The target was a DNA topoisomerase type IA zinc finger domain-containing protein from Bacilli.

Target sequence: MIGTCPKCQHHIVDKGEFLGCDNYPECKFTLPKKWSGKTIPKKNIQELLEKGTTSEIKGFKSKKGKNFNAKLKIVENRVTFDFDK

Starting antibody Fv, with the heavy chain (HC) and light chain (LC) each numbered sequentially: VH: EVQLQESGPSLVKPSQTLSLTCSVTGDSITEQAWSWIRKFPGNKLEYMGYINPEGKTRYHPSLKSRISITRDTSKNQHYLQLSSVTTEDTATYYCANASFVYWGEGTLVTVSA VL: DIVLTQSPATLSVTPGDSVSLSCRASQSVSAYLHWYQQKSHESPRLLIKYASELSSGIPSRFSGSGSGTDFTLSINSVETEDFGMYFCQQTTSFPLTFGGGTKLEIK

Computed backbone of the complex, before any changes:
């Protein structure tokens, strides 16, 4: 199981290239499977769906190839880095 | 961290409208759906309905003629109104987020003459 | 509406006992069944999601099993903090519904 849609109480399912609500097209909520080239672990996907933010995820890479760790959050239906403490 | 708090009158007379506020901190109410749940005397829980980020609502069919869930995004609050109440509407009222991970503390509303 | 029937209504036990709580659905809910604990004067707390997945921060003495219509919450070696109400909830179809609850109380 992936999780509950945060928009409409339906379920999030694997759509192949992304995760999406099974109430499409009435609900158009989606999540990416990858962020900054890294596959997001299922645990962190569930945190995004349940809480809107994740615990710290290790091993993102910057454009220059440097490793960094960060949290993710959902803002206006989009995933973004959460650098707030 | 998301926190929810219900507020409103604890006593409502029969035939009046029960009105409650859920105040949300730690995230914007436009980021997910928000639900109302009530617990009757005798520990029976009833899911009442939700409001989604676009402002659309969905209600339990048994309440559809009497319930309204609305919001004020500038105050980061959503509201429950239940019209034409009877003593059978006496319950503790909760608000919760879409996943039911975050709940308010609940507020007891007694409907009595 | 999908009706969830919980049994027993009350379960009286001594700390250290192991117990099982039943939730039966009037039609299949697949694995979209969740368990909550509610202690006196507290809000419900999610214990088990999707029939068997332990929620974050929940002690491993809690476990869930079942699919379709017949579900079980198990508590291995009940602790004094576990006394209270337990509710099952289905999320397969709207309206979302809860079971009638099982009260776990000290013998």
């Amino acid at each position: 199981m992936i999780g509950t849609c945060p928009k409409c109480q339906h379920h999030i399912v694997d759509k192949g290239e992304f995760l999406g609500c099974d109430n499409y097209p009435e609900c158009k909520f989606t999540l990416p499977k990858k962020w900054s080239g890294k596959t997001i672990p299922k645990k962190n996907i569930q945190e995004l769906l349940e809480k809107g933010t994740t615990s710290e995820i290790k091993g993102f890479k910057s454009k220059k190839g440097k490793n960094f760790n960060a949290k993710l959050k959902i803002v206006e239906n989009r995933v973004t880095f959460d650098f707030d403490k | 961290e998301v926190q929810l708090q219900e507020s409103g009158p604890s006593l409502v007379k029969p035939s009046q409208t029960l009105s409650l506020t859920c105040s949300v901190t730690g995230d914007s109410i436009t980021e997910q759906a928000w639900s109302w749940i009530r617990k009757f005397p005798g520990n029976k829980l009833e899911y009442m309905g939700y409001i989604n980020p676009e402002g659309k609502t969905r209600y339990h069919p048994s309440l559809k003629s009497r319930i309204s869930i609305t919001r004020d995004t500038s105050k980061n609050q959503h509201y429950l109104q239940l019209s034409s109440v009877t003593t059978e509407d006496t319950a503790t009222y909760y608000c919760a987020n879409a996943s039911f991970v975050y709940w308010g503390e609940g507020t007891l509303v007694t409907v009595s003459a | 509406d999908i009706v969830l029937t919980q049994s027993p209504a009350t379960l009286s036990v001594t700390p250290g006992d192991s117990v099982s709580l039943s939730c039966r659905a009037s039609q299949s809910v697949s694995a979209y069944l969740h368990w909550y604990q509610q202690k006196s004067h507290e809000s419900p707390r999610l214990l088990i999601k999707y029939a068997s997945e332990l929620s974050s921060g929940i002690p491993s003495r809690f476990s869930g099993s079942g699919s379709g219509t017949d579900f079980t919450l198990s508590i291995n070696s009940v602790e004094t903090e576990d006394f209270g109400m337990y509710f099952c909830q289905q999320t397969t179809s709207f309206p979302l519904t809860f079971g009638g609850g099982t009260k776990l109380e000290i013998k």

All structures and binding effects described here were predicted by computation, and none was measured.

With HC Asn97→His + LC Ala31→Leu, the binder in the first trial was predicted to rank far below the starting design, which remained the baseline. Asn97, in CDR-H3, had hydrogen-bonded to the backbone of target Glu50, while Ala31, in CDR-L1, only grazed target Met1. The variant had no reliable pose. A histidine ring may not reproduce the bond made by a compact amide, but this trial alone could not separate the swaps.

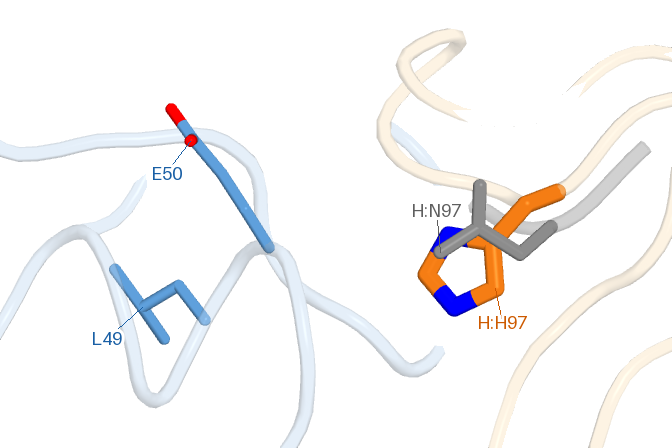
HC Asn97→His near target Leu49 and Glu50, with the old side chain gray, the new one orange and target residues blue, as in all the close-ups. Dashes in these pictures mark polar contacts in a single prediction; the text goes by what most predictions agree on, which may be fewer bonds.

When HC Ser35→Tyr + LC Tyr32→Leu was introduced, predicted binding weakened sharply, and the pair was dropped. Ser35, in CDR-H1, had sat just within reach of target Gln9, and Tyr32, in CDR-L1, had rested against target Met1 and His11. No dependable complex emerged. Crowding near Gln9 and the loss of a broad aromatic surface were both plausible causes.

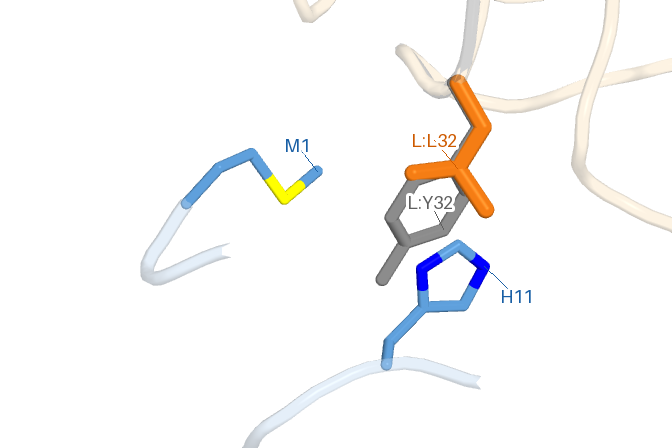
LC Tyr32→Leu beside target Met1 and His11, with the variant overlaid on the earlier design's pose.

As for LC Ala31→Leu alone, the binder was expected to bind about as well as before, so the baseline stood. The longer side chain turned a glancing touch on target Met1 into real packing, to no evident benefit. Since leucine was tolerated here, the first trial's loss probably involved HC His97.

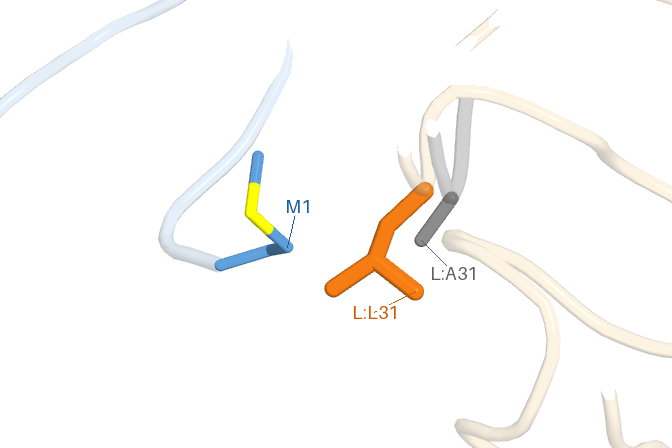
LC Ala31→Leu next to target Met1.

With HC Pro53→Ser + HC Phe100→Asn, the binder likely ranked alongside the baseline, and neither swap was kept. In CDR-H2, Ser53 preserved proline's packing on target Lys7 and added hydrogen bonds to its backbone, using groups that proline lacks. In CDR-H3, Asn100 gave up phenylalanine's packing on target Gln9. Nearby, HC Glu31 formed a salt bridge with Lys7 but let go of target Val75 and Glu76. Gains and losses may have cancelled.

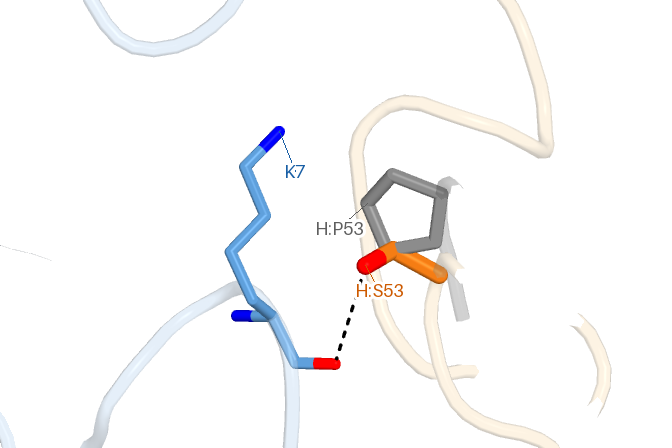
HC Pro53→Ser next to target Lys7.

When LC Tyr50→Arg + LC Thr92→Tyr was introduced, computed binding fell steeply, and the baseline was retained. Tyr50, in CDR-L2, had lain against target Met1 and Gly3 and hydrogen-bonded to Thr4. Thr92, in CDR-L3, had only brushed target His11. The variant could not be placed with confidence, so it was unclear whether the new positive charge, the added ring or both were responsible.

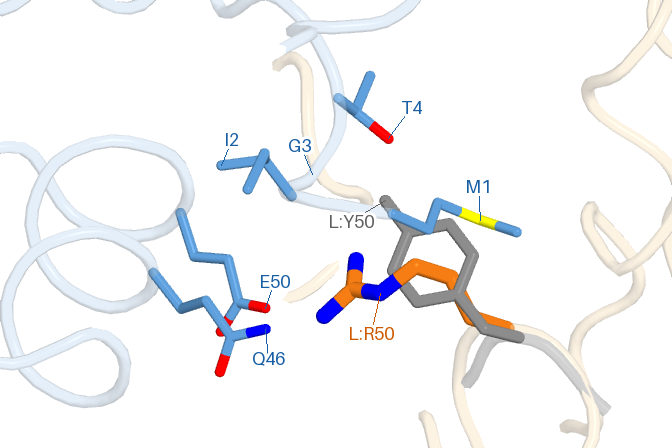
LC Tyr50→Arg with target Met1 through Thr4, Gln46 and Glu50.

As for HC Glu31→Ser + LC Phe94→His, the binder ended up with better predicted binding and became the new baseline. In CDR-L3, Phe94 had made no lasting contact, whereas His94 packed on target His10 and hydrogen-bonded to the backbone of Cys8, which a phenyl ring cannot do. In CDR-H1, Ser31 surrendered glutamate's contacts with target Lys7 and Val75 and its bond to the Glu76 backbone, although neighboring HC Thr30 picked up a backbone bond to Glu76. The new histidine contacts offered a plausible explanation, but neither swap was tested alone.

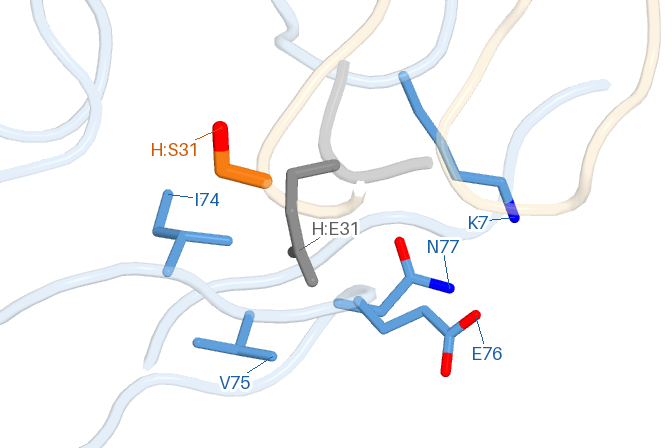
HC Glu31→Ser with target Lys7 and Ile74 through Asn77.

With HC Ser99→Arg + LC Leu96→Phe, the binder was predicted to rank far below the baseline, and both swaps were discarded. Arg99, in CDR-H3, packed on target Thr4 and Glu50 but lost serine's bond to the Glu50 backbone and formed no salt bridge. Phe96, in CDR-L3, extended leucine's packing from target Gln9 to His10. Meanwhile, HC Asn97 and Val101 both lost their hold on Glu50, suggesting that the added bulk had unseated CDR-H3.

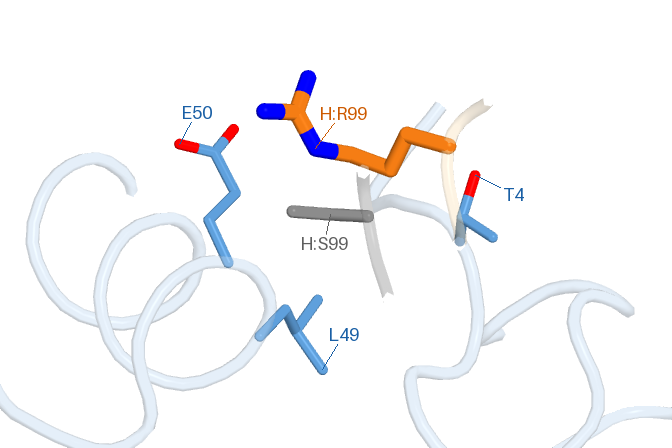
HC Ser99→Arg among target Thr4, Leu49 and Glu50.

When HC Ser99→His + HC Phe100→His was introduced, modelled binding became much weaker, leaving the baseline unchanged. These adjacent CDR-H3 residues had engaged target Glu50 and Gln9, respectively, and the variant gave no trustworthy pose. Position 100 had already accepted a polar residue, so a ring in place of the small Ser99 was the likelier problem.

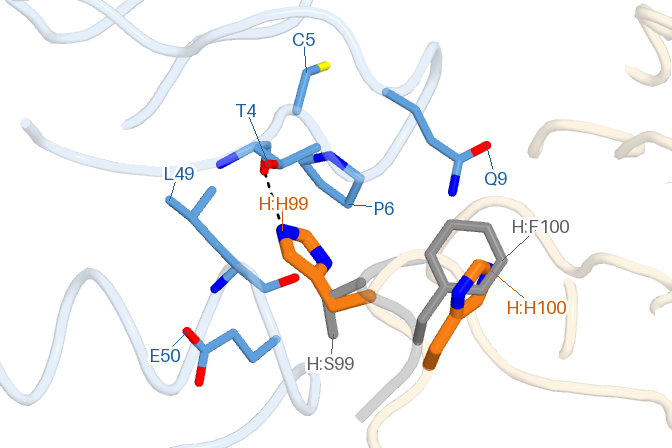
HC Ser99→His + HC Phe100→His with target Thr4 through Pro6, Gln9, Leu49 and Glu50.

As for HC Ser31→Asp + HC Ser99→Ala, the binder was expected to bind better, and it took over as the baseline. Where Ser31 had made only faint contacts, Asp31 packed on target Val75 and hydrogen-bonded to the Glu76 backbone, while the bond from HC Thr30 disappeared. Ala99 still packed on target Glu50 without serine's hydrogen bond, suggesting that small size mattered more there than the hydroxyl. LC Glu53 also gained a salt bridge with target Lys42. The improvement belonged to the pair together.

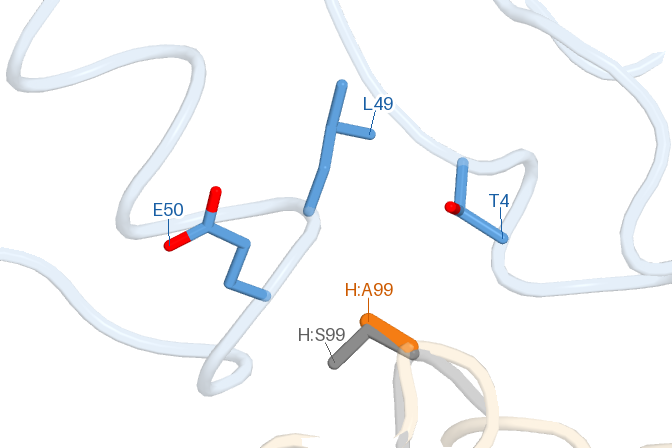
HC Ser99→Ala among target Thr4, Leu49 and Glu50.

With HC Asp31→Lys, the binder likely ranked below the baseline, so aspartate stayed. Lysine lost both the packing on target Val75 and the bond to the Glu76 backbone, and only skimmed target Lys7. A carboxylate can accept a hydrogen bond from a backbone amide, which lysine's amine cannot, and a positive charge near Lys7 may also have been unfavorable.

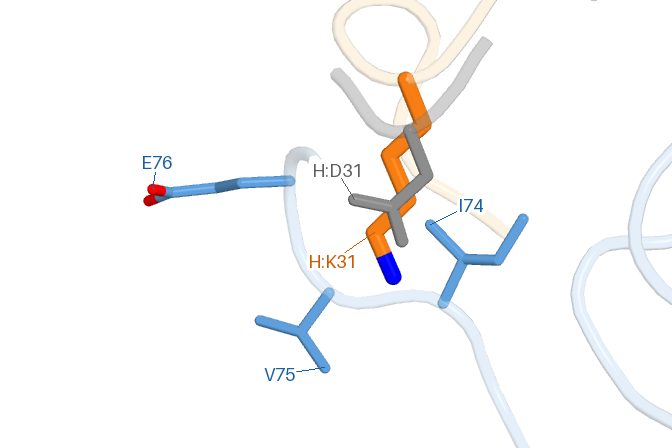
HC Asp31→Lys beside target Ile74, Val75 and Glu76.

When HC Ala33→Leu was introduced, predicted binding improved, and the swap was carried into a new baseline. This CDR-H1 position kept its backbone-to-backbone hydrogen bond with target Pro6, and the larger side chain now packed along Pro6, Lys7, Cys8 and Gln9. HC Asn52 also gained a bond to the Lys7 backbone. Leucine appeared to fill space that alanine had left open against this loop, and as a lone swap it could take the credit.

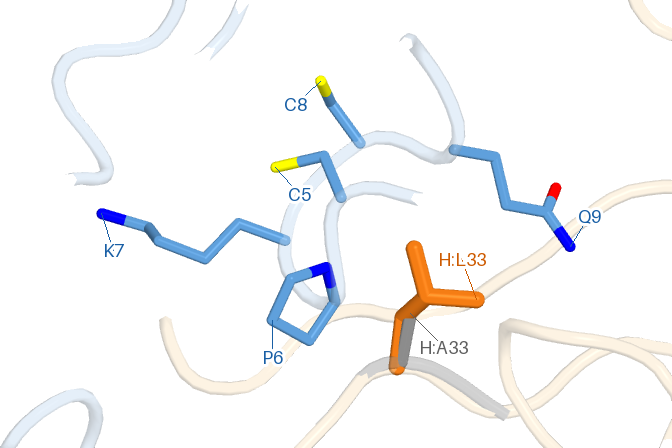
HC Ala33→Leu against target Cys5 through Gln9.

As for HC Asn97→Leu + LC His94→Leu, the binder ended up with far worse computed binding, and the baseline held. Leu97 had no polar group to bond with the target Glu50 backbone and made no stable contact. His94 had by then been only lightly touching target Cys8 through His10, and Leu94 merely grazed Gln9. HC Ser35 and Ala98 lost their bonds to Gln9, and HC Ala99 came away from Glu50, despite a few new contacts elsewhere. As in the first trial, replacing Asn97 was the leading suspect.

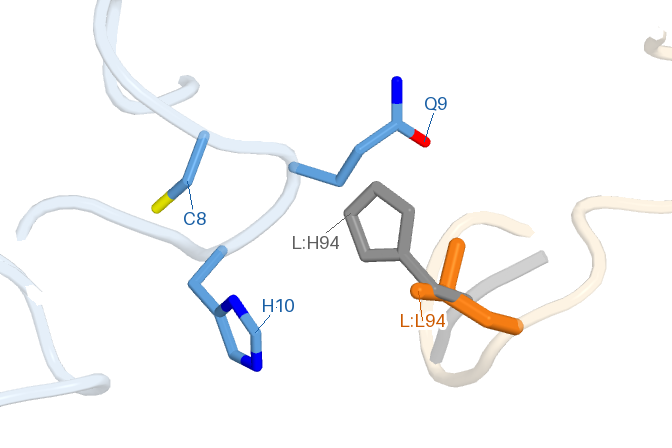
LC His94→Leu near target Cys8, Gln9 and His10.

With HC Asp31→Arg + LC Leu96→Asp, the binder was predicted to rank below the baseline and was set aside. Arg31 lost the bond to the target Glu76 backbone and only brushed Lys7 and Ile74, echoing the lysine result. Asp96 lost leucine's slight touch on target Gln9. A charge placed near the junction of the two antibody chains may have added to the cost.

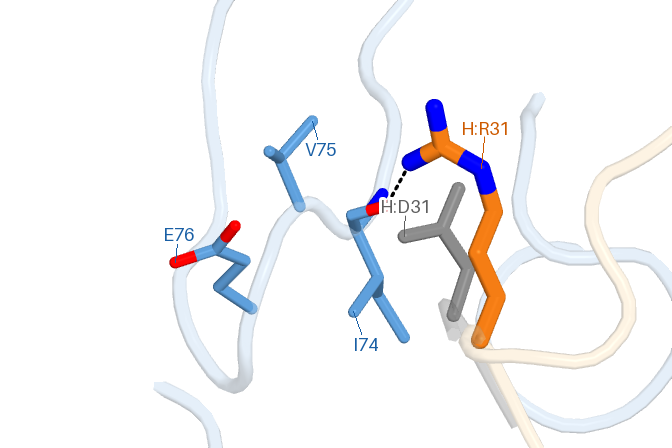
HC Asp31→Arg beside target Ile74, Val75 and Glu76.

When HC Leu33→Tyr + LC Tyr32→Glu was introduced, expected binding dropped heavily, and neither swap was adopted. No credible pose remained. Tyrosine may have been too large for the space leucine filled along target Pro6 through Gln9, and glutamate removed the ring that had covered target Met1 and His11. Both replacements of LC Tyr32 had now accompanied large losses, though each came with a bulky partner swap.

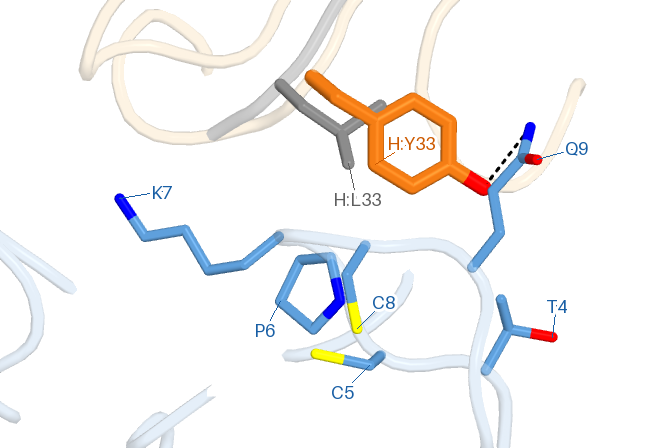
HC Leu33→Tyr against target Thr4 through Gln9.

As for HC Phe100→Trp, the binder was predicted to bind about as well as before, and phenylalanine was retained. The larger ring packed on target Gln9 just as the smaller one had, while HC Ser35 lost its hydrogen bond to that residue. Extra aromatic surface seemed to find nothing more to engage.

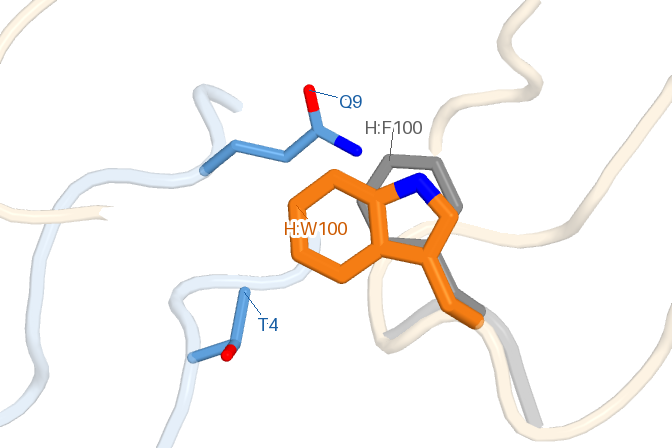
HC Phe100→Trp near target Thr4 and Gln9.

With HC Ala98→Gly + LC Tyr50→Asp, the binder likely ranked level with the baseline, which stayed in place. Gly98, in CDR-H3, kept the backbone bond to target Gln9 but lost the methyl group that had packed on Pro6. Asp50 held on to target Met1 while losing Gly3 and Thr4. HC Leu33 lost its bond to Pro6, but new bonds from HC Gln32 to the target Lys51 backbone and from LC Thr91 to target His11 may have compensated.

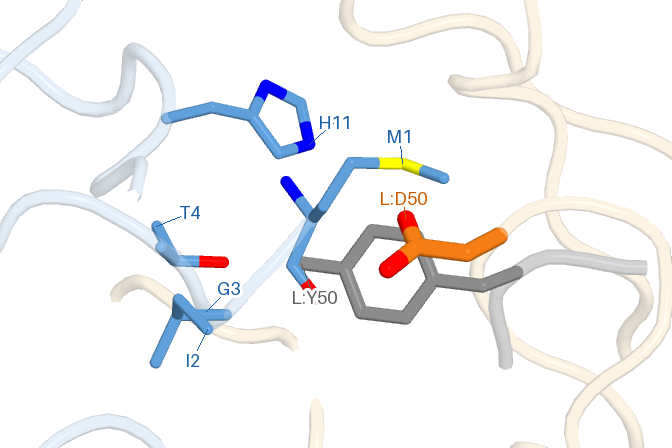
LC Tyr50→Asp with target Met1 through Thr4 and His11.

When HC Asn52→Tyr + HC Ala99→Asp was introduced, modelled binding weakened greatly, and the pair was rejected. Asn52, in CDR-H2, had bonded to the target Lys7 backbone, and Ala99 had packed on target Glu50. The variant's pose was too uncertain to interpret. Tyrosine could have crowded the Lys7 loop, while aspartate would have brought a larger, like-charged side chain up against Glu50.

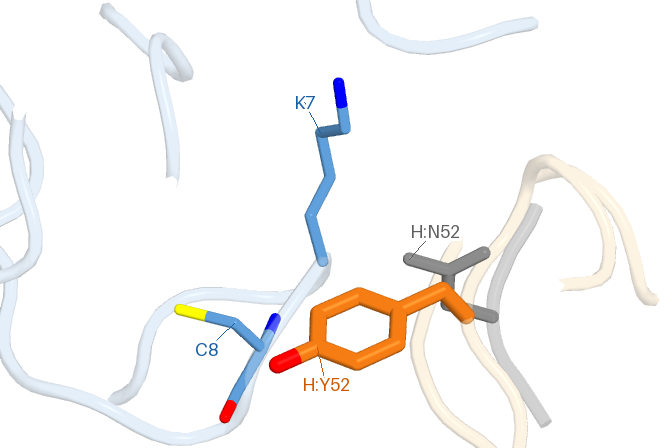
HC Asn52→Tyr near target Lys7 and Cys8, with the variant overlaid on the earlier design's pose.

As for LC Tyr50→Thr, the binder ended up with about the same predicted binding, and the baseline was kept. Threonine barely reached target Met1 and lost both the packing on Gly3 and the bond to the Thr4 backbone. Together with the aspartate variant, this suggested that tyrosine's contacts contributed little. Their loss was therefore unlikely to explain the earlier drop with LC Tyr50→Arg + LC Thr92→Tyr.

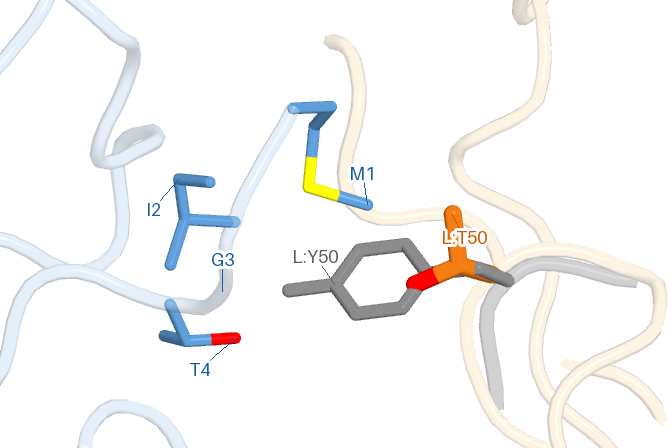
LC Tyr50→Thr beside target Met1 through Thr4.

The best design overall was the baseline established by the leucine swap at HC position 33. Relative to the start, it carried HC Glu31→Asp + HC Ala33→Leu + HC Ser99→Ala + LC Phe94→His. It was predicted to bind far better than the starting design, with a confidently modelled interface.

Final sequence: VH: EVQLQESGPSLVKPSQTLSLTCSVTGDSITDQLWSWIRKFPGNKLEYMGYINPEGKTRYHPSLKSRISITRDTSKNQHYLQLSSVTTEDTATYYCANAAFVYWGEGTLVTVSA VL: DIVLTQSPATLSVTPGDSVSLSCRASQSVSAYLHWYQQKSHESPRLLIKYASELSSGIPSRFSGSGSGTDFTLSINSVETEDFGMYFCQQTTSHPLTFGGGTKLEIK

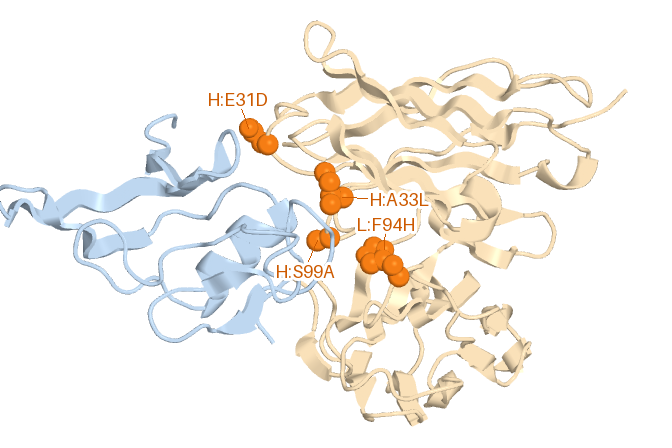
The whole final complex, with the target pale blue, the binder pale orange and the side chains that differ from the start shown as orange spheres.

Taken together, the predictions favored a binder that fitted closely along the target's Pro6 to Gln9 loop while holding Glu50. At the loop, they favored a medium-sized hydrophobic side chain, leucine, at HC 33, surrounded by hydrogen bonds from HC Asn52 to the Lys7 backbone and from HC Ser35, Tyr47 and the Ala98 backbone to Gln9. At Glu50, they favored the compact amide of HC Asn97 and a small, uncharged residue at HC 99, alongside packing from HC Val101 and a salt bridge from LC Lys49. Aspartate at HC 31 suited the target Glu76 backbone. LC Tyr32 looked worth keeping over target Met1 and His11, as did LC His94, although its contacts had faded and its contribution was never isolated.

LC 31, LC 50 and HC 100 accepted some substitutions with no predicted gain, so a contact in the model did not always matter to the outcome. The predictions argued against positive charge at HC 31. On the less direct evidence of paired swaps, they also argued against replacing HC Asn97, putting bulk or charge at HC 99, and fitting large rings into HC 33, 35 or 52.